Tuning a minibinder against a nucleotidyltransferase family protein

The target was a nucleotidyltransferase family protein from a Deltaproteobacteria bacterium.

Target sequence: MDLIAELESLVDALDREGVEYALCGGLALGLHGHPRATMDIDLLVRPEQLADAIRVARGNGFDLPARKMVFGLRTGIPREVQRVSKVDPHSNDLMPLDLLLVNAELEAVWRSRMAFDVGGHRMIVVSRDGLATMKRIAGRPQDLVDLAKLEGRSENDGTVE

Starting binder: MTEEEKKEKLLEEYKEKFKKVGAVLKVTEDKVRVYSEDGDAEVIFDRNVTLYELRIHLKEDLELFEDIYEGKEVI

Structure prediction before any mutation:
């Protein structure tokens, strides 16, 4: 099961159904120049379109029952994620799709989402600054490593401490 | 064992697994809920799933809470 091919198929379906999204997470990090191994597709979606996003995802084989996940309950504005997973029928490998709901803290990230051309597919992706904001909000050790990579490219433009 | 009895046994087995990674598994009439002991993260899903779906959900959730426990990226 090819992660990029699945992403391309999914975003085409979302576009056909008028469901807005923005790619975030590890795949977005790779598109901004810092690829690392990832198994998940992570999309920002508006709460008003969550049901439609889940329906479209199911049509693309992400048909395990949705699970509600919430992070930051004690340390920030809560972030709600709905996970639907796809099982490869031959290998039994899992490919999670995480639908992160835009909340007040993420409105600026949402507004700054931008179009990428990835192999002839138009994809909407969080901006570099948007991704940095999301990593700062999440704040776990790996997120801070990712954040440093995003900020380090900015520091290489000749800025002296 | 019936499928429901197998599901109940699986849930009991996972209670200890979650405890080892700082999480708590709670089962109600209609939901399965896992939350971190510090109260910062939770996962909730419908109890009305097949045994196959339950195994996958619990495995993915255990991996999620292991990552949280270890300070890794979760989203």

All structures here were computed, and every gain, loss or tie in binding was a prediction rather than a measurement.

Round 1 introduced D38->N/V43->T/I44->V/E73->K into the binder, and predicted affinity held roughly steady. In the binder's tail, E73 had formed salt bridges with the target's R36 and K135, but also sat near its acidic D143 and D146. Lysine left that site to rest against the target's G139, so lost attraction and relieved repulsion may have balanced out. The binder's V44 kept its backbone hydrogen bonding to target K68. The starting design remained the parent sequence.

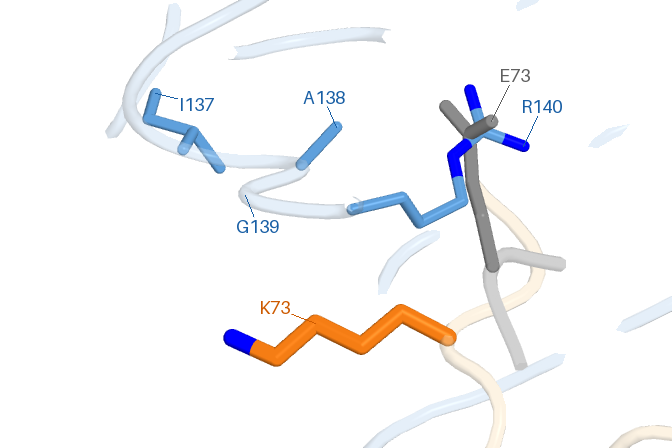
E73->K near target I137, A138, G139 and R140, with the old binder overlaid on the new pose, the old side chain gray, the new one orange and target residues blue. Here and below, any dashes link polar atoms that lie close in one sampled model; the description keeps to bonds found in a majority of the models.

In round 2, G39->W/E42->I/I75->N was expected to reduce affinity. The binder's last residue, I75, had nestled among the target's F71, V81, L100, D42 and D98. Asparagine found no lasting contact there, and the binder shifted. Giving up that partly hydrophobic pocket was a plausible cost, which I42's added contact with target V70 did not offset. The new loop tryptophan gained no stable partner.

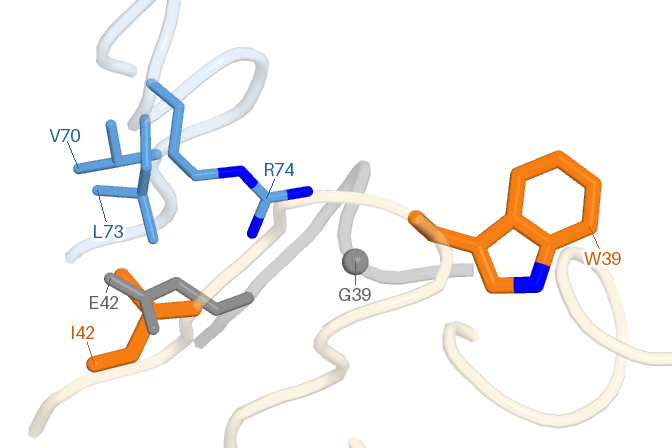
E42->I and G39->W beside target V70, L73 and R74.

Predicted affinity also fell in round 3, with E16->K/E42->Q/E73->D. Binder position 16 lay away from the interface, and D73 kept the same charged neighbors as glutamate. In the binder's third strand, Q42 still paired with the backbone of target V70 but lost contact with L73. These modest differences did not clearly explain the decline.

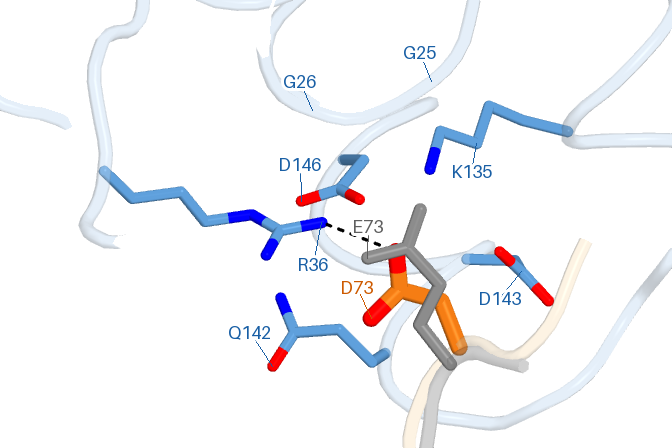
E73->D among target R36, K135, Q142, D143 and D146.

Round 4 tried D40->Q/E42->D/E73->Q, and predicted affinity dropped sharply. The binder's D40 had gripped a target loop, hydrogen bonding to the backbone of L73 and R74 and to T75. A short carboxylate is well suited to gathering such backbone NH groups, whereas glutamine retained only a main-chain link to G72. The binder's D42 also lost target L73, and its Q73 formed no salt bridges, so several losses probably added up.

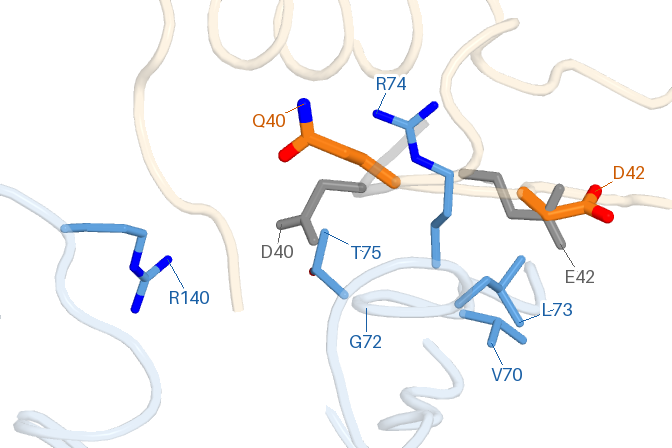
D40->Q and E42->D along target V70, G72, L73, R74 and T75.

Round 5's T28->S/E42->M/F45->P/E60->D left predicted affinity about the same. In the binder's second helix, E60 had formed a salt bridge with target R67, and the shorter aspartate engaged both R67 and R83. Binder M42 lay against target V70, while P45 gave up phenylalanine's contact with R67. Position 28 was outside the interface. Gains and losses may have cancelled, and the parent sequence stood.

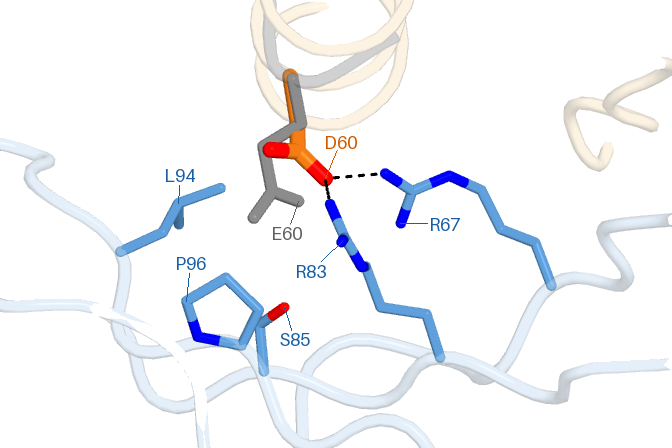
E60->D with target R67, R83, S85, L94 and P96.

With A41->S/I44->L/F45->M in round 6, predicted affinity rose. All three mutations sat in the binder strand that runs alongside the target's own, and each preserved an existing interaction: S41 with target F71, L44 with the backbone of K68, and M45 with R67. Nearby, the binder's D40 added a hydrogen bond to the backbone of target G72. That bond had also appeared in rounds with no improvement, so the contacts left the gain unexplained. This design became the parent sequence.

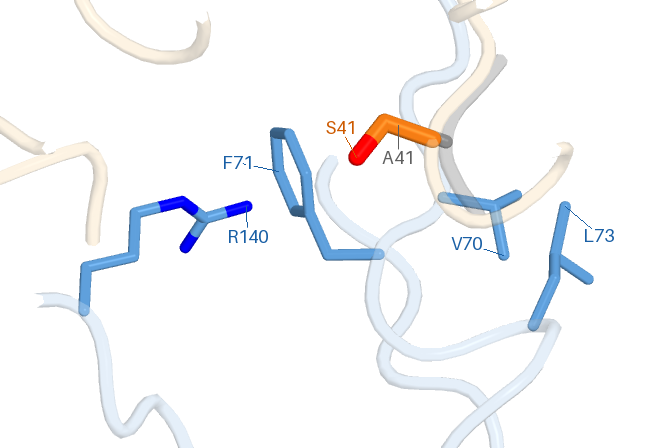
A41->S near target V70, F71, L73 and R140.

Round 7 made G39->P/S41->E/E60->R/E73->G, which was expected to reduce affinity greatly. Arginine at binder position 60 broke the salt bridge to target R67 and placed a positive charge beside R83, a likely penalty. Glycine at 73 gave up the tail's salt bridges, and the binder loop carrying P39 lost some hydrogen bonds to target G72 and R74. A new salt bridge from binder E41 to target R140 could not compensate.

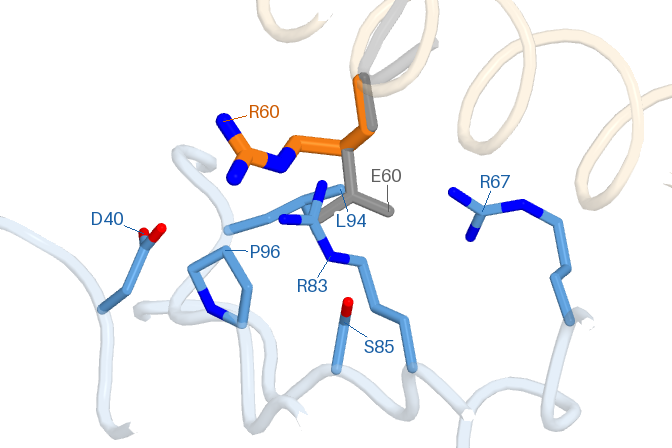
E60->R with target R67, R83, S85, L94 and P96.

Another large fall in predicted affinity followed D40->E/E60->K/E73->D in round 8. The binder's K60 still touched target L94 but could not pair with R67, again suggesting that a positive side chain suits this arginine-rich patch poorly. Binder E40 kept its charge yet lost the hydrogen bonds to target T75, hinting that length matters in that loop too. D73 retained the parent's contacts.

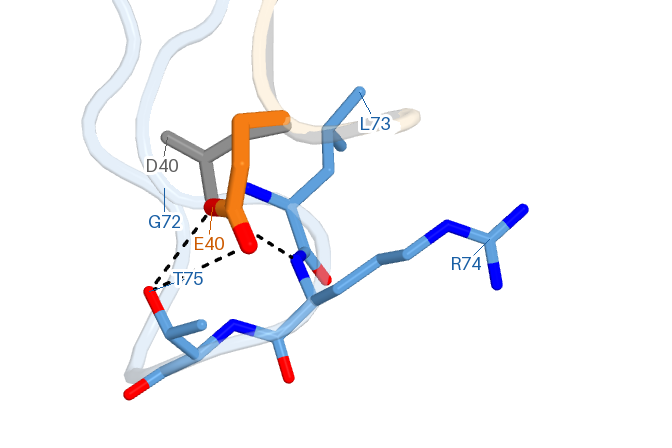
D40->E against target G72, L73, R74 and T75.

In round 9, V43->W/V49->Y/V74->W lowered predicted affinity substantially. All three aromatics found target partners: W43 lay against M69 and F71, leaving valine's contact with R67; Y49 hydrogen bonded to the backbone of A66; and W74 stayed with F71 and R140. However, the binder's D38 and D40 lost hydrogen bonds to target R74 and T75. The extra bulk may have disturbed the fit around F71.

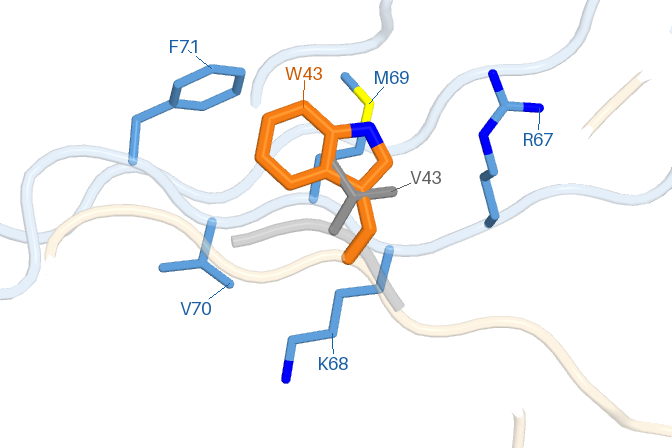
V43->W beside target R67, K68, M69, V70 and F71.

Round 10 brought D40->N/E53->A/E60->N/E73->Q, and predicted affinity declined. The binder settled into a different pose, with three acidic contact residues turned into neutral amides. Its N40 merely touched target V70, N60 had no stable partner, and Q73 moved over to target T75 and I137. Binder A53 also lost target P65. Those charges had probably helped set the original orientation together.

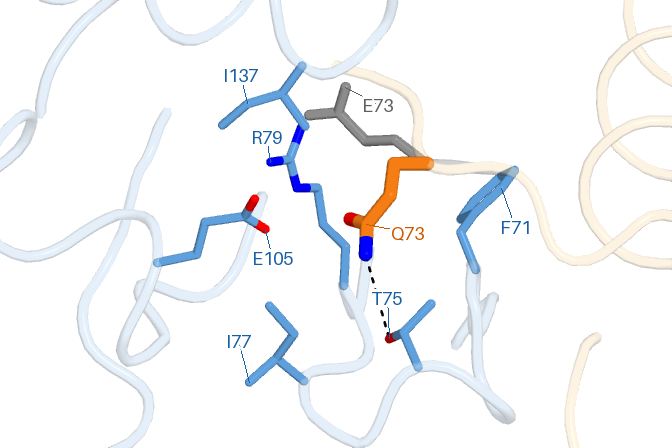
E73->Q near target F71, T75, R79 and I137, with the old binder overlaid on the new pose.

Predicted affinity was essentially unchanged by E42->Y/H57->V/E60->Y in round 11, so the round 6 design stayed the parent sequence. Binder Y42 kept its predecessor's contacts with target V70 and L73, and V57, in the second helix, touched L64 and R67. Tyrosine at 60 lost the R67 salt bridge but hydrogen bonded to the backbone of target L94. An acid was apparently dispensable there in this combination, perhaps because binder D61 still engaged R67.

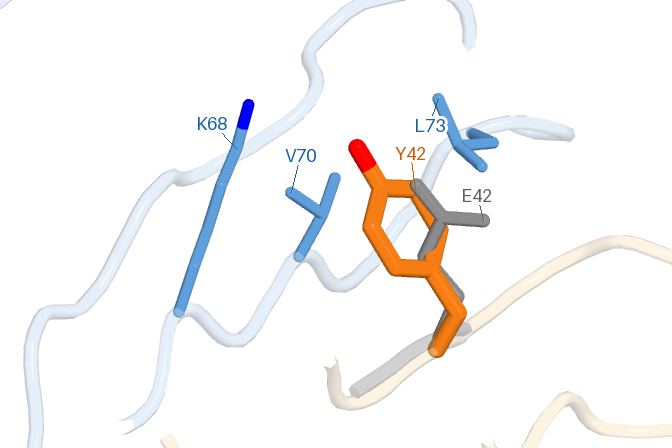
E42->Y next to target K68, V70 and L73.

Round 12's S41->L/M45->R/E60->D/D61->E was expected to reduce affinity. The binder's D60 again bridged target R67 and R83, and E61 kept its salt bridge to R67. The trouble may have been in the strand, where L41 put more bulk against target F71 and R45 brought a positive charge to R67. The binder's D40 also lost hydrogen bonds to target G72 and R74, though it gained a salt bridge to R140.

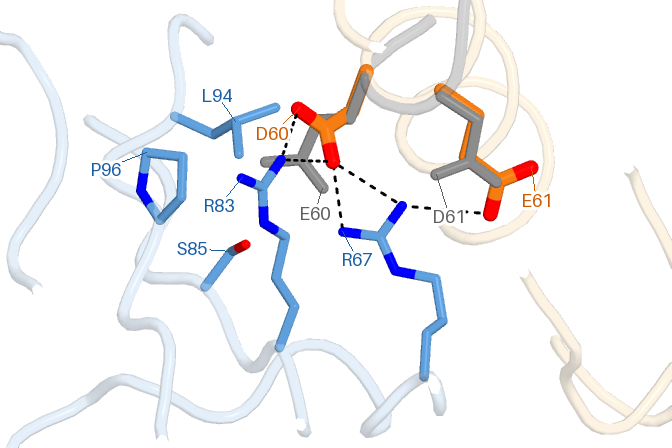
E60->D and D61->E facing target R67, R83, S85 and L94.

In round 13, D40->Y/E42->W/V43->Q/M45->D sent predicted affinity down steeply. The pairing between the two proteins' strands came apart, with binder positions 42 and 44 losing their backbone hydrogen bonds to target V70 and K68. Binder Y40 left the target loop for F71 and R140, Q43 only grazed K68, and D45 had no lasting contact. Although backbone atoms make this pairing, it seemed to depend on side chains that fit around it.

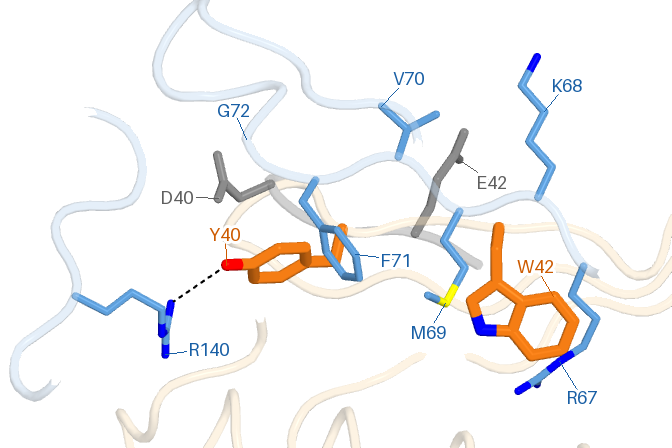
D40->Y and E42->W near target K68, M69, F71 and R140, with the old binder overlaid on the new pose.

Round 14 tested E53->T/D61->M/I68->K/V74->D, with a heavy loss of predicted affinity. The binder's V74 had rested against target F71 and R140, but aspartate lost the aromatic ring and only brushed the arginine. Binder K68 made no stable contact, and M61 still touched target R67 without the salt bridge. T53 added contact with target L64. Replacing nonpolar groups near F71 with charges was probably costly, as was removing an acid from beside R67.

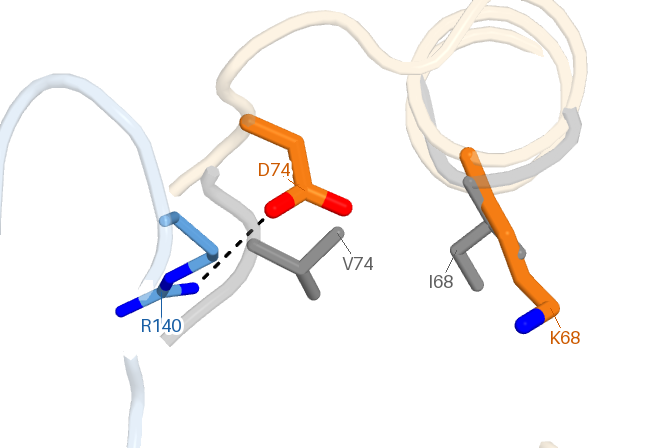
V74->D and I68->K near target R140, with the old binder overlaid on the new pose.

E42->F/V43->Y/H57->L/E73->K, in round 15, was expected to reduce affinity. Binder F42 and Y43 kept their predecessors' contacts, and L57 added target L64. Unlike in round 1, the binder's K73 stayed by target Q142, close to the positive K135. The binder's L64 also lost contact with target F71. Charge repulsion and crowding from the tyrosine were both possible causes.

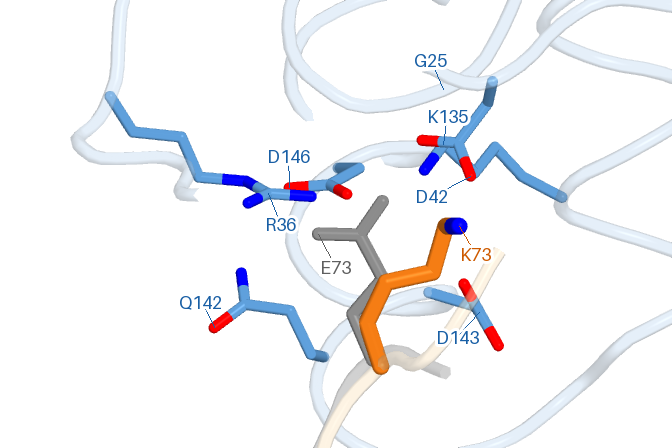
E73->K among target R36, K135, Q142, D143 and D146.

Round 16 combined E42->M/H57->I/E60->D/E73->S and was expected to enhance affinity. The binder's S73 hydrogen bonded to both K135 and D143 of the target. A small, neutral hydroxyl can donate and accept hydrogen bonds, which may suit this mixed-charge site better than either charge. Binder I57 covered target L64, P65 and R67, D60 bridged R67 and R83, and M42 lay against V70. Since M42 and D60 had appeared together in round 5 without a gain, I57 and S73 were tempting explanations, but neither was tested alone. All four mutations were kept.

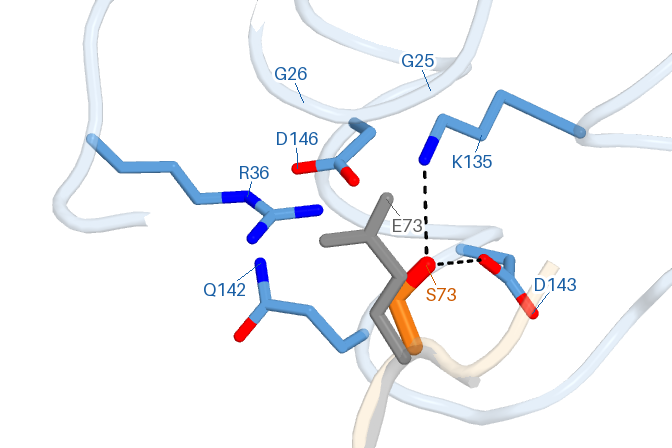
E73->S among target R36, K135, Q142, D143 and D146.

The round 16 design, which also carried the round 6 mutations, was the best overall, with a confidently modelled interface and higher predicted affinity than the start.

Final binder: MTEEEKKEKLLEEYKEKFKKVGAVLKVTEDKVRVYSEDGDSMVLMDRNVTLYELRIILKDDLELFEDIYEGKSVI

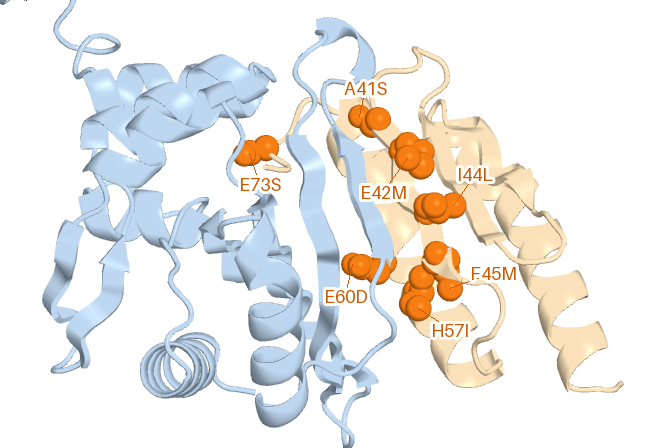
The final complex, with the target pale blue, the binder pale orange and side chains that differ from the start as orange spheres.

Because mutations always came in groups, preferences at single positions are inferences. The predictions favor a binder strand that pairs with the target's K68 and V70 through positions 44 and 42, preceded by an aspartate at 40 that holds the target's G72 to R74 loop. Every design that replaced that aspartate fared worse. Along the strand, they favor small residues at 41 and 43, leucine at 44, and methionine at 42 and 45.

On the binder's helix, the predictions favor acids at 60 and 61 facing the target's R67 and R83, although tyrosine was tolerated at 60, and nonpolar residues at 56 and 57 against the target's L64. Around the target's F71, they favor aliphatic side chains at binder positions 64, 68, 74 and 75, with a small, neutral hydrogen-bonding residue at 73 between the target's K135 and D143. They argue against positive charge beside the target's R67 and R83, bulky residues at binder positions 41, 43 and 74, and polar replacements for the binder's closing valine and isoleucine.